The target is YxiG, an uncharacterized protein from Bacillus subtilis: MTMYQTINEWVDYIDKGCSVLHLDFNVFKKELSLDIKVFEDEGEYTHKISFQNVASAYYSADVGDMRLEKIDPEEYNWQVFEMSYHPEGIGNLSNSIIPEYQSNANFLIDMNRMLIAIEAETVRFDDQSFYAYQLNTK

The starting binder was a nanobody: EVQLVESGGGLVQPGGSLRLSCAASGFFISFKYMSWVRQAPGKGLEWIGRITNDGDTDYNPSLKSLVTISRDNSKNTLYLQMNSLRAEDTATYYCAREKYSSGYLAYWGQGTTVTVSS

Computed backbone of the complex, before any changes:
């Protein structure tokens, strides 16, 4: 059983590499969740990441002109390429067409060219909750 | 902790071949874009190529005929095969990991030196 004391320890664990199994966004509950599968020496483990009280989310399907191409779910290698936690916000977000996008997101997840930036008050990893929001909101 | 360690450098004669290795720890190379970069004495950095998380390779067009990038995911190790080496291939060779799918090379090894000389 994986237990960590900080958001950064959980993010470092996930950032090593894992498969994405499911993503759900309930707009009225303001909850976005990911189910992931991690491969460890002793076997495979699934984890649930729940972003709670989501203030904003940005989604990009791919990079550059590929953003409008069809995604074949049977062939897509849906994995966490990189995850990062930014308690003071990411500030800027760019892709190959939009060189800069102002964002207060505190989590950035690259899911193999599929990008999501999430501004959330709380993140839960399995049964462990952490307060994640440090921006001044006016 | 992300760590990248290159090895396999040394002295080689013109026309020879050499394979460099990059041992990775702290992450799985099969989930990342990994690159090789070199720096000749007194020169700037020159990107050699990369292998993507899906195993596809992209190369600097000027070097494409001379190099092959591969990996062994079970050993978490990246390779650079170089053939028909010339004096101008004398350089320090680095492996690097991209941050996001952005092209930015955020994590670097210390490098391994290749000297091509008679």
């Amino acid at each position: 059983m994986t237990m960590y004391q900080t958001i950064n320890e959980w993010v470092d664990y996930i950032d090593k590499g894992c498969s994405v199994l499911h993503l759900d966004f309930n707009v009225f509950k303001k909850e976005l969740s990911l189910d992931i599968k991690v491969f460890e020496d002793e076997g495979e483990y699934t984890h649930k990441i729940s972003f709670q009280n989501v203030a904003s989310a940005y989604y990009s399907a791919d990079v550059g002109d590929m953003r409008l191409e069809k995604i074949d779910p049977e062939e897509y290698n849906w994995q966490v390429f990189e995850m990062s936690y930014h308690p003071e916000g990411i500030g800027n977000l760019s892709n190959s067409i939009i060189p800069e996008y102002q964002s207060n997101a505190n989590f950035l997840i690259d899911m193999n060219r599929m990008l999501i930036a999430i501004e959330a008050e709380t993140v839960r990893f399995d049964d462990q909750s952490f307060y994640a929001y440090q921006l001044n909101t006016k | 902790e992300v760590q990248l360690v290159e090895s396999g450098g040394g002295l080689v004669q013109p026309g020879g071949s050499l394979r460099l290795s990059c041992a990775a720890s702290g992450f799985f190379i099969s989930f990342k874009y990994m690159s090789w970069v070199r720096q000749a004495p007194g020169k700037g950095l020159e990107w050699i190529g990369r292998i993507t998380n899906d195993g596809d390779t992209d190369y600097n067009p000027s070097l494409k005929s001379l190099v092959t990038i591969s990996r062994d995911n079970s050993k978490n190790t990246l390779y650079l095969q170089m053939n028909s080496l010339r004096a101008e291939d004398t350089a320090t060779y680095y492996c690097a990991r991209e941050k996001y799918s952005s092209g930015y090379l955020a994590y670097w090894g210390q490098g391994t030196t290749v000297t091509v000389s008679s």

The site consisted of target strands, adjoining loops and the end of a helix. From the binder's CDR1, Phe28 made a backbone hydrogen bond with target Lys16, and Phe31 lay against target Gly17, Cys18 and Gln79. Binder Tyr33 and Asn53 rested on target Phe81, while binder Lys32 and Arg97 formed salt bridges with target Asp15. In CDR3, Lys99 and Tyr100 met target Glu82, and Ser101 hydrogen-bonded to target Asp110.

Numbering is sequential along each chain. All structures and effects on binding were computed, and none was tested experimentally.

## Variant 1: F31N, Y100R, S101N

Together, F31N, Y100R and S101N were predicted to weaken binding. No reliable pose emerged, so the cause was unclear, though two binder rings that had touched the target were gone.

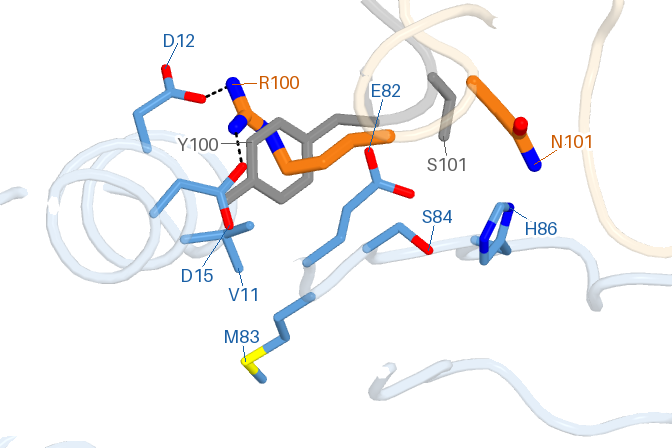
Y100R and S101N near target Asp15 and Glu82, with the old binder overlaid on the new pose (old side chains gray, new ones orange, target residues blue). Throughout, dashed lines are the polar contacts of just the one model drawn; the discussion ignores those that don't recur across predictions.

## Variant 2: R97T, E98N, Y100M

With R97T, E98N and Y100M, predicted binding was probably looser. Thr97 could not keep the binder's salt bridge to target Asp15, but the pose was too uncertain to assign blame.

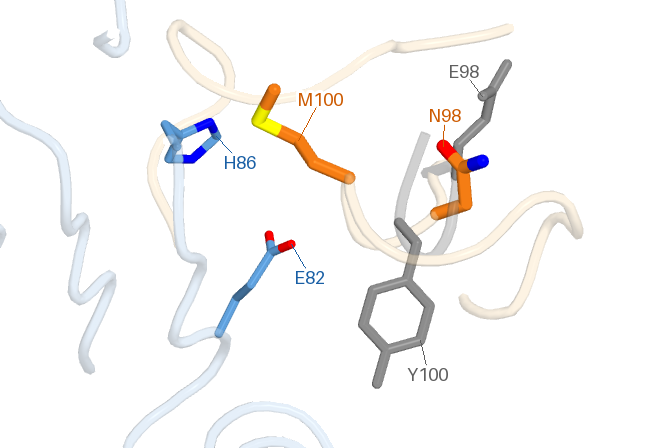
Y100M and E98N near target Glu82 and His86, with the old binder overlaid on the new pose.

## Variant 3: N53H

Adding N53H was expected to make little difference to binding. Binder Asn53 had hydrogen-bonded to target Gln79 and Asn112, and whether histidine replaced those bonds was unresolved.

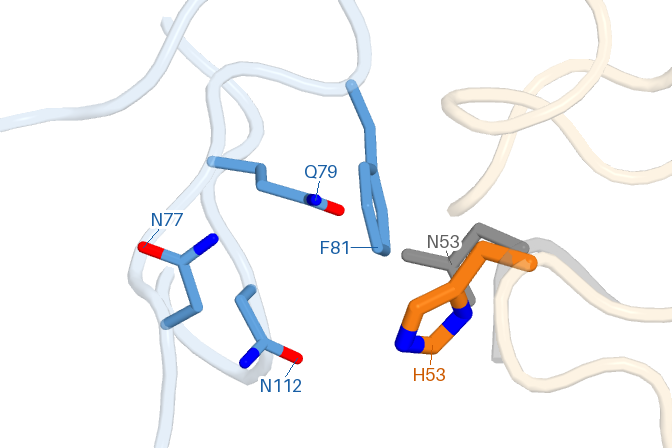
N53H among target Gln79, Phe81 and Asn112.

## Variant 4: Y100K

Y100K made the nanobody a looser predicted partner. Lysine might have seemed a match for acidic target Glu82, where the tyrosine had rested, but no dependable pose supported that pairing.

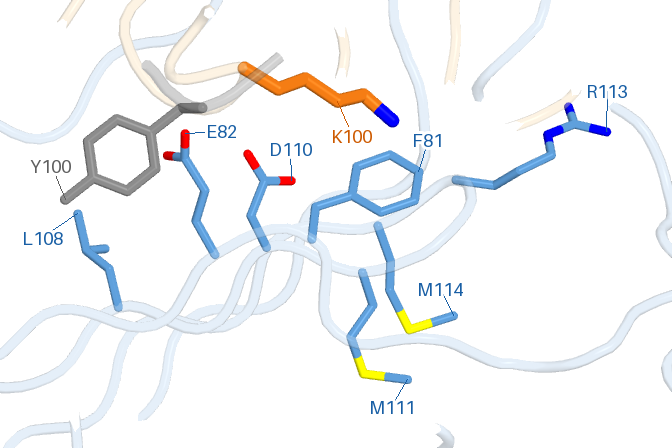
Y100K near target Phe81, Glu82 and Asp110.

## Variant 5: F27W, F28Y, N53H

The combination of F27W, F28Y and N53H was predicted to weaken binding. Its contacts were uncertain, but because N53H alone had been neutral, suspicion fell on the enlarged binder side chains near target Lys16.

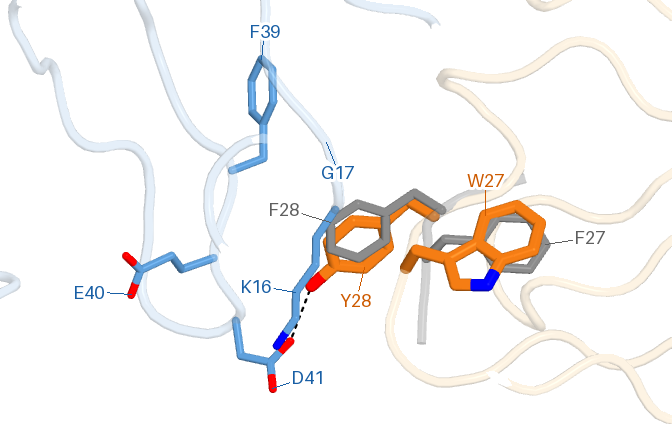
F28Y and F27W near target Lys16, Phe39 and Glu40.

## Variant 6: F28N

With F28N, modelled binding stayed about the same. Binder Asn28 lost the packing on target Lys16 but kept the backbone bond, which needs no ring. Elsewhere, new hydrogen bonds to target Arg113 may have offset a lost salt bridge between binder Lys99 and target Glu82.

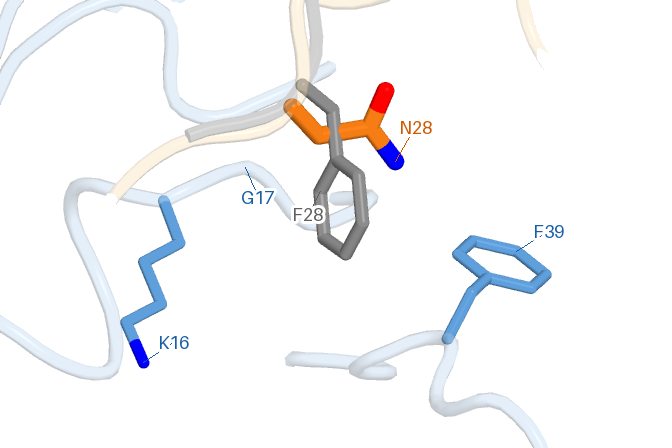
F28N beside target Lys16, Gly17 and Phe39.

## Variant 7: Y100S

Adding Y100S left expected binding essentially unchanged. The serine could not be placed reliably, but the result suggested that the tyrosine's contact with target Glu82 contributed little in this design.

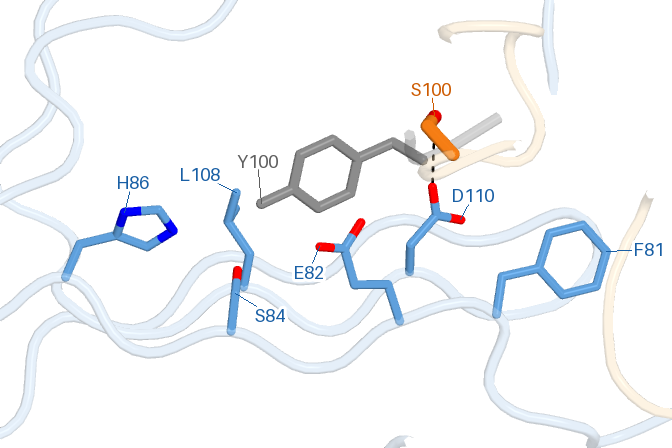
Y100S near target Glu82, Ser84 and Leu108.

## Variant 8: F31T, Y33E, D54Y

F31T, Y33E and D54Y yielded a looser predicted partner. The pose was uncertain, though removing the binder's rings from target Gly17, Cys18 and Phe81 was a plausible cost.

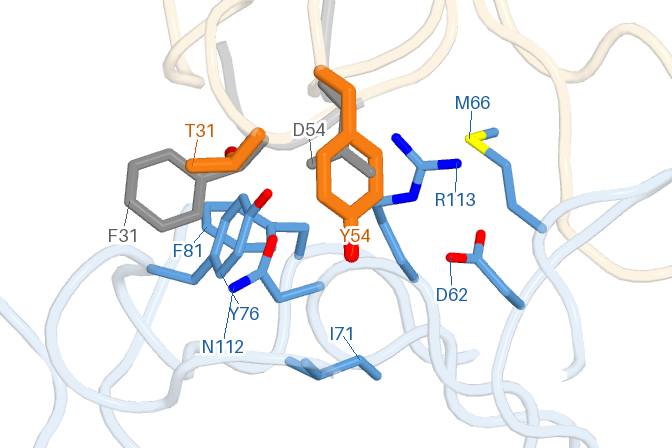
F31T and D54Y with target Tyr76, Phe81 and Asn112, the old binder overlaid on the new pose.

## Variant 9: D54Y

D54Y alone was predicted to leave binding about the same. Although its contacts were unresolved, binder Asp54's hydrogen bond to target Asn77 appeared dispensable, which pointed toward the other two substitutions in variant 8.

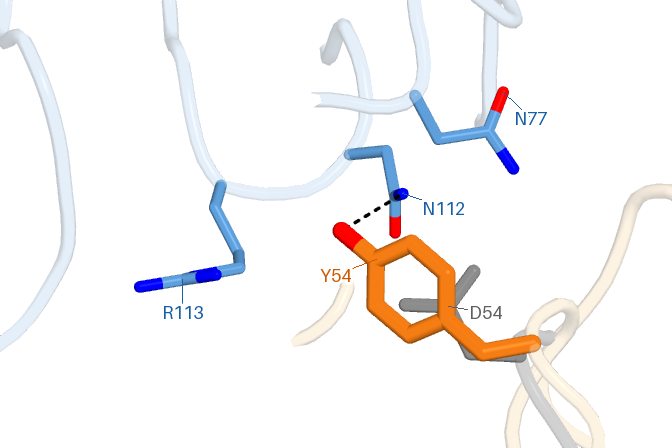
D54Y near target Asn77, Asn112 and Arg113.

## Variant 10: F27W, F31T, S101W

With F27W, F31T and S101W, computed binding was looser. No trustworthy pose explained this, but the binder gave up both the Phe31 ring and the Ser101 hydroxyl that had bonded to target Asp110. The starting nanobody remained the best design so far.

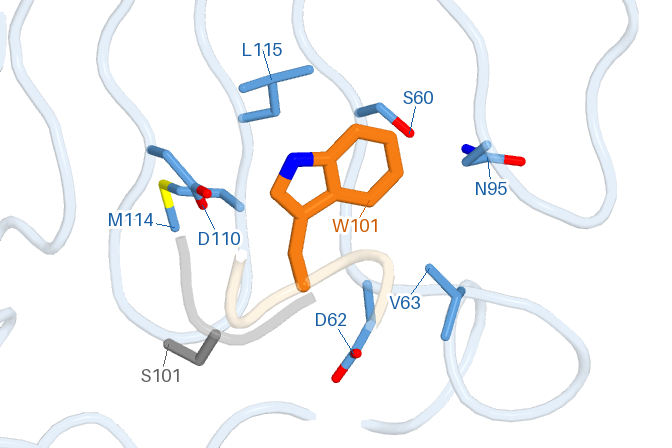
S101W near target Asn95, Asp110 and Leu115, with the old binder overlaid on the new pose.

## Variant 11: Y33L, E98W, Y100L

Adding Y33L, E98W and Y100L was expected to make binding far tighter, and all three were carried forward. Binder Leu100 nestled against target Leu93, Leu108, Asp110 and Leu115, with a backbone hydrogen bond to target Glu82. Binder Leu33 stayed on target Phe81, while Trp98 only grazed target Asp110.

Binder Lys32 and Arg97 also gained bonds to the target backbone at Val80 and Phe81, respectively, although binder Lys99 lost its salt bridge. Shielding the target's leucines from water was a likely source of the gain, but no substitution could be credited alone.

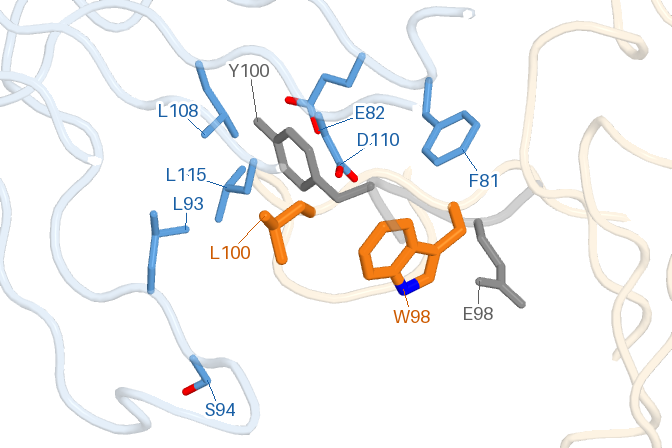
Y100L and E98W with target Leu93, Leu108, Asp110 and Leu115.

## Variant 12: S30G, L33Y, L100F

S30G, L33Y and L100F produced a tighter predicted partner, which became the best design so far. Binder Phe100 kept the leucine's contacts and added a backbone hydrogen bond to target Asn95, and its ring may have covered the hydrophobic patch more fully. Contacts at binder positions 30 and 33 were unchanged, though either could have contributed.

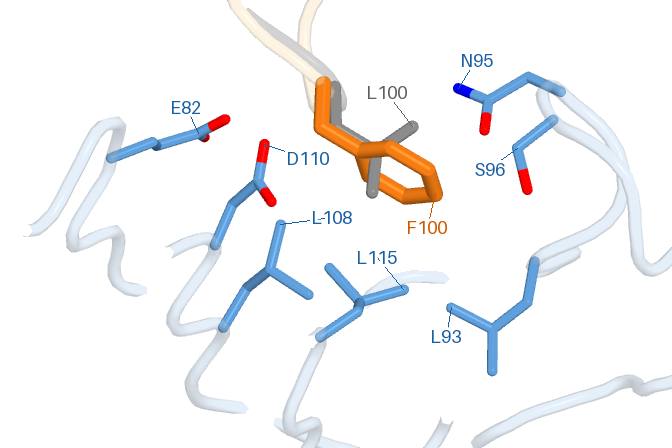
L100F among target Leu93, Asn95, Leu108 and Leu115.

## Variant 13: F28Y

F28Y was predicted to weaken binding. Binder Phe28 had by now settled against target Phe39 and Glu40, whereas tyrosine lay on target Lys16 and hydrogen-bonded to Asp41. The new polar bond apparently did not repay the lost packing.

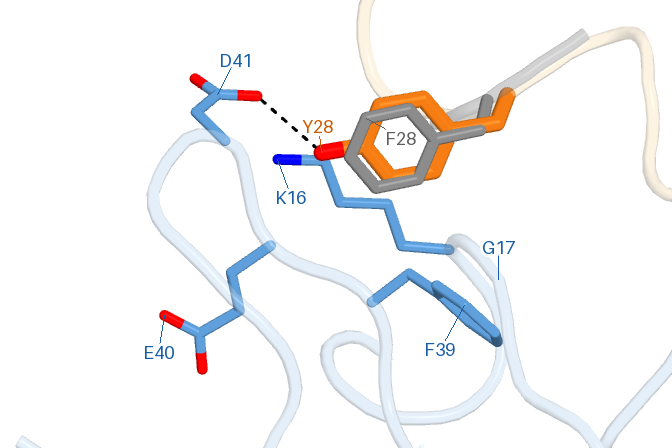
F28Y with target Lys16, Phe39, Glu40 and Asp41.

## Variant 14: G30N, K99Y, F100A

With G30N, K99Y and F100A, modelled binding was far looser. No credible pose was found. Alanine was probably too small to cover the target's leucines, though the other substitutions may also have hurt.

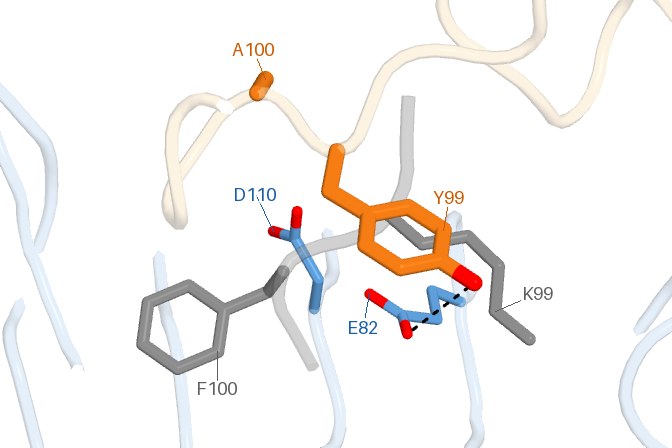
F100A and K99Y near target Glu82 and Asp110, with the old binder overlaid on the new pose.

## Variant 15: F28Y, W98E, F100L

Adding F28Y, W98E and F100L was expected to make binding far weaker. Binder Tyr28 again missed target Phe39 and Glu40, and Glu98 found no stable partner. Binder Leu100 lay on target Asn95 and Asp110, off the three leucines it had reached in variant 11. That contrast suggested that Trp98 helped position the binder's loop.

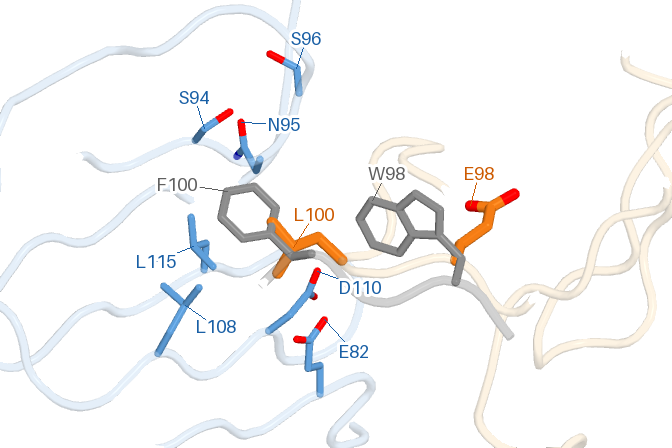
F100L and W98E near target Glu82, Asn95 and Asp110.

## Variant 16: F27Q, F28Q, F100M

F27Q, F28Q and F100M made a much looser predicted partner. The new contacts were uncertain, but the binder had lost rings that covered target Lys16, Phe39 and the leucine patch, probably weakening two parts of the interface at once.

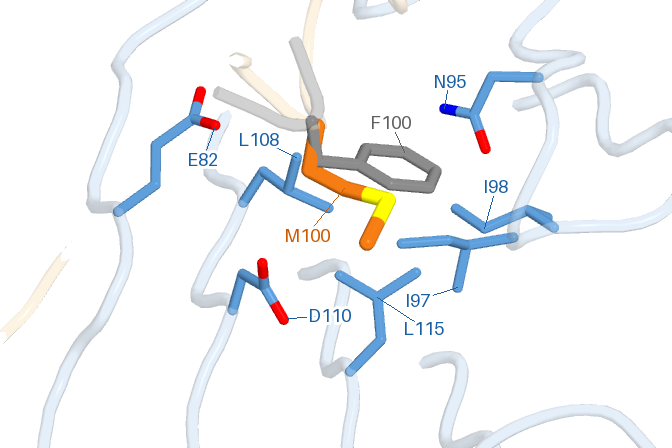
F100M near target Asn95, Leu108 and Leu115.

## Variant 17: F100M

F100M alone was predicted to weaken binding. Methionine retained target Glu82, Leu108, Asp110 and Leu115 as partners but lost Leu93 and the bond to Asn95. A flexible chain seemed to fill this patch less well than a ring.

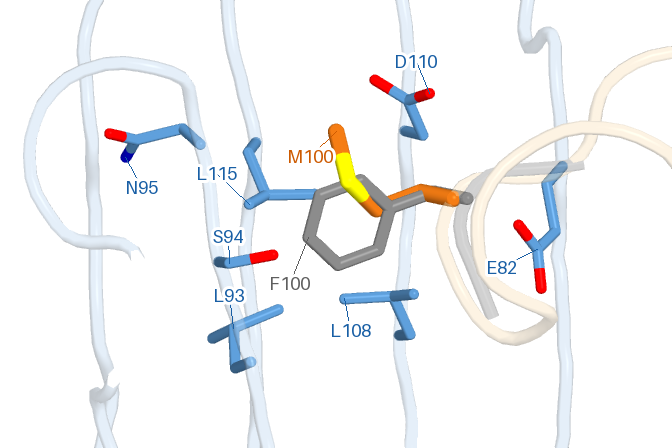
F100M with target Leu93, Leu108, Asp110 and Leu115.

## Variant 18: F100Y

With F100Y, computed binding was slightly tighter, and the substitution was kept. Binder Tyr100 held all three target leucines and the bond to Glu82, and added a hydrogen bond to the backbone of target Ser94. It gave up contacts with target Asn95 and Asp110, perhaps explaining the small margin.

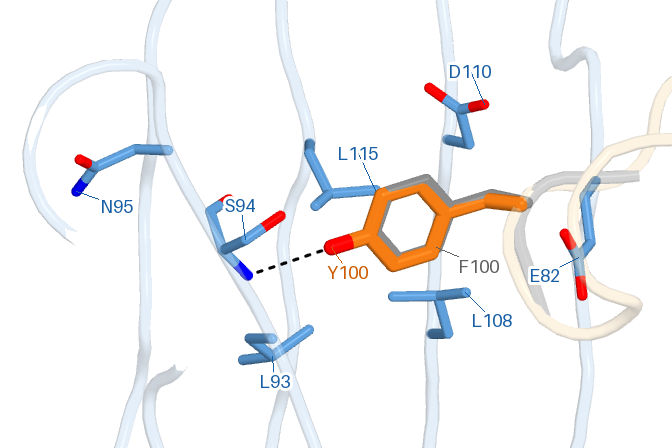
F100Y among target Leu93, Ser94, Leu108 and Leu115.

## What the predictions favored

The best design overall was variant 18: EVQLVESGGGLVQPGGSLRLSCAASGFFIGFKYMSWVRQAPGKGLEWIGRITNDGDTDYNPSLKSLVTISRDNSKNTLYLQMNSLRAEDTATYYCARWKYSSGYLAYWGQGTTVTVSS

Its predicted binding was far better than the start's, with moderate confidence in the interface. Yet only S30G and E98W distinguished the two, since binder positions 33 and 100 had returned to tyrosine. Tyr100, which initially met only target Glu82, now reached the leucine patch. Trp98, now resting on target Asp110, was the likelier cause, although neither substitution was tried alone.

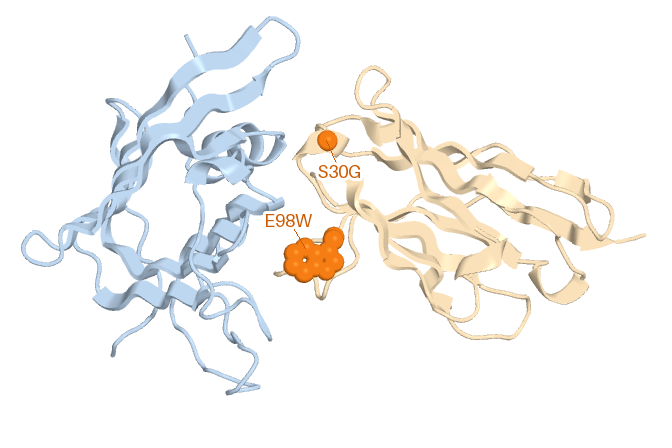
The whole final complex, with the target pale blue, the binder pale orange and side chains that differ from the start as orange spheres.

Above all, the predictions favored an aromatic side chain at binder position 100 over target Leu93, Leu108 and Leu115, accompanied by tryptophan at binder position 98. Tyrosine was slightly preferred to phenylalanine, and methionine fell behind. In CDR1, they favored Phe28 against target Phe39 and Glu40.

The best design also kept binder Phe31 on target Gly17 and Cys18, a ring at binder position 33 on target Phe81, and the binder's positively charged Lys32 and Arg97 engaging target Asp15 and the backbone around Phe81. None of these four was varied alone. Binder positions 53 and 54 each tolerated a substitution in the starting design.

The predictions argued against lysine at binder position 100, tyrosine at position 28, and combinations that stripped the ring from position 31, put alanine at 100 or returned glutamate to 98.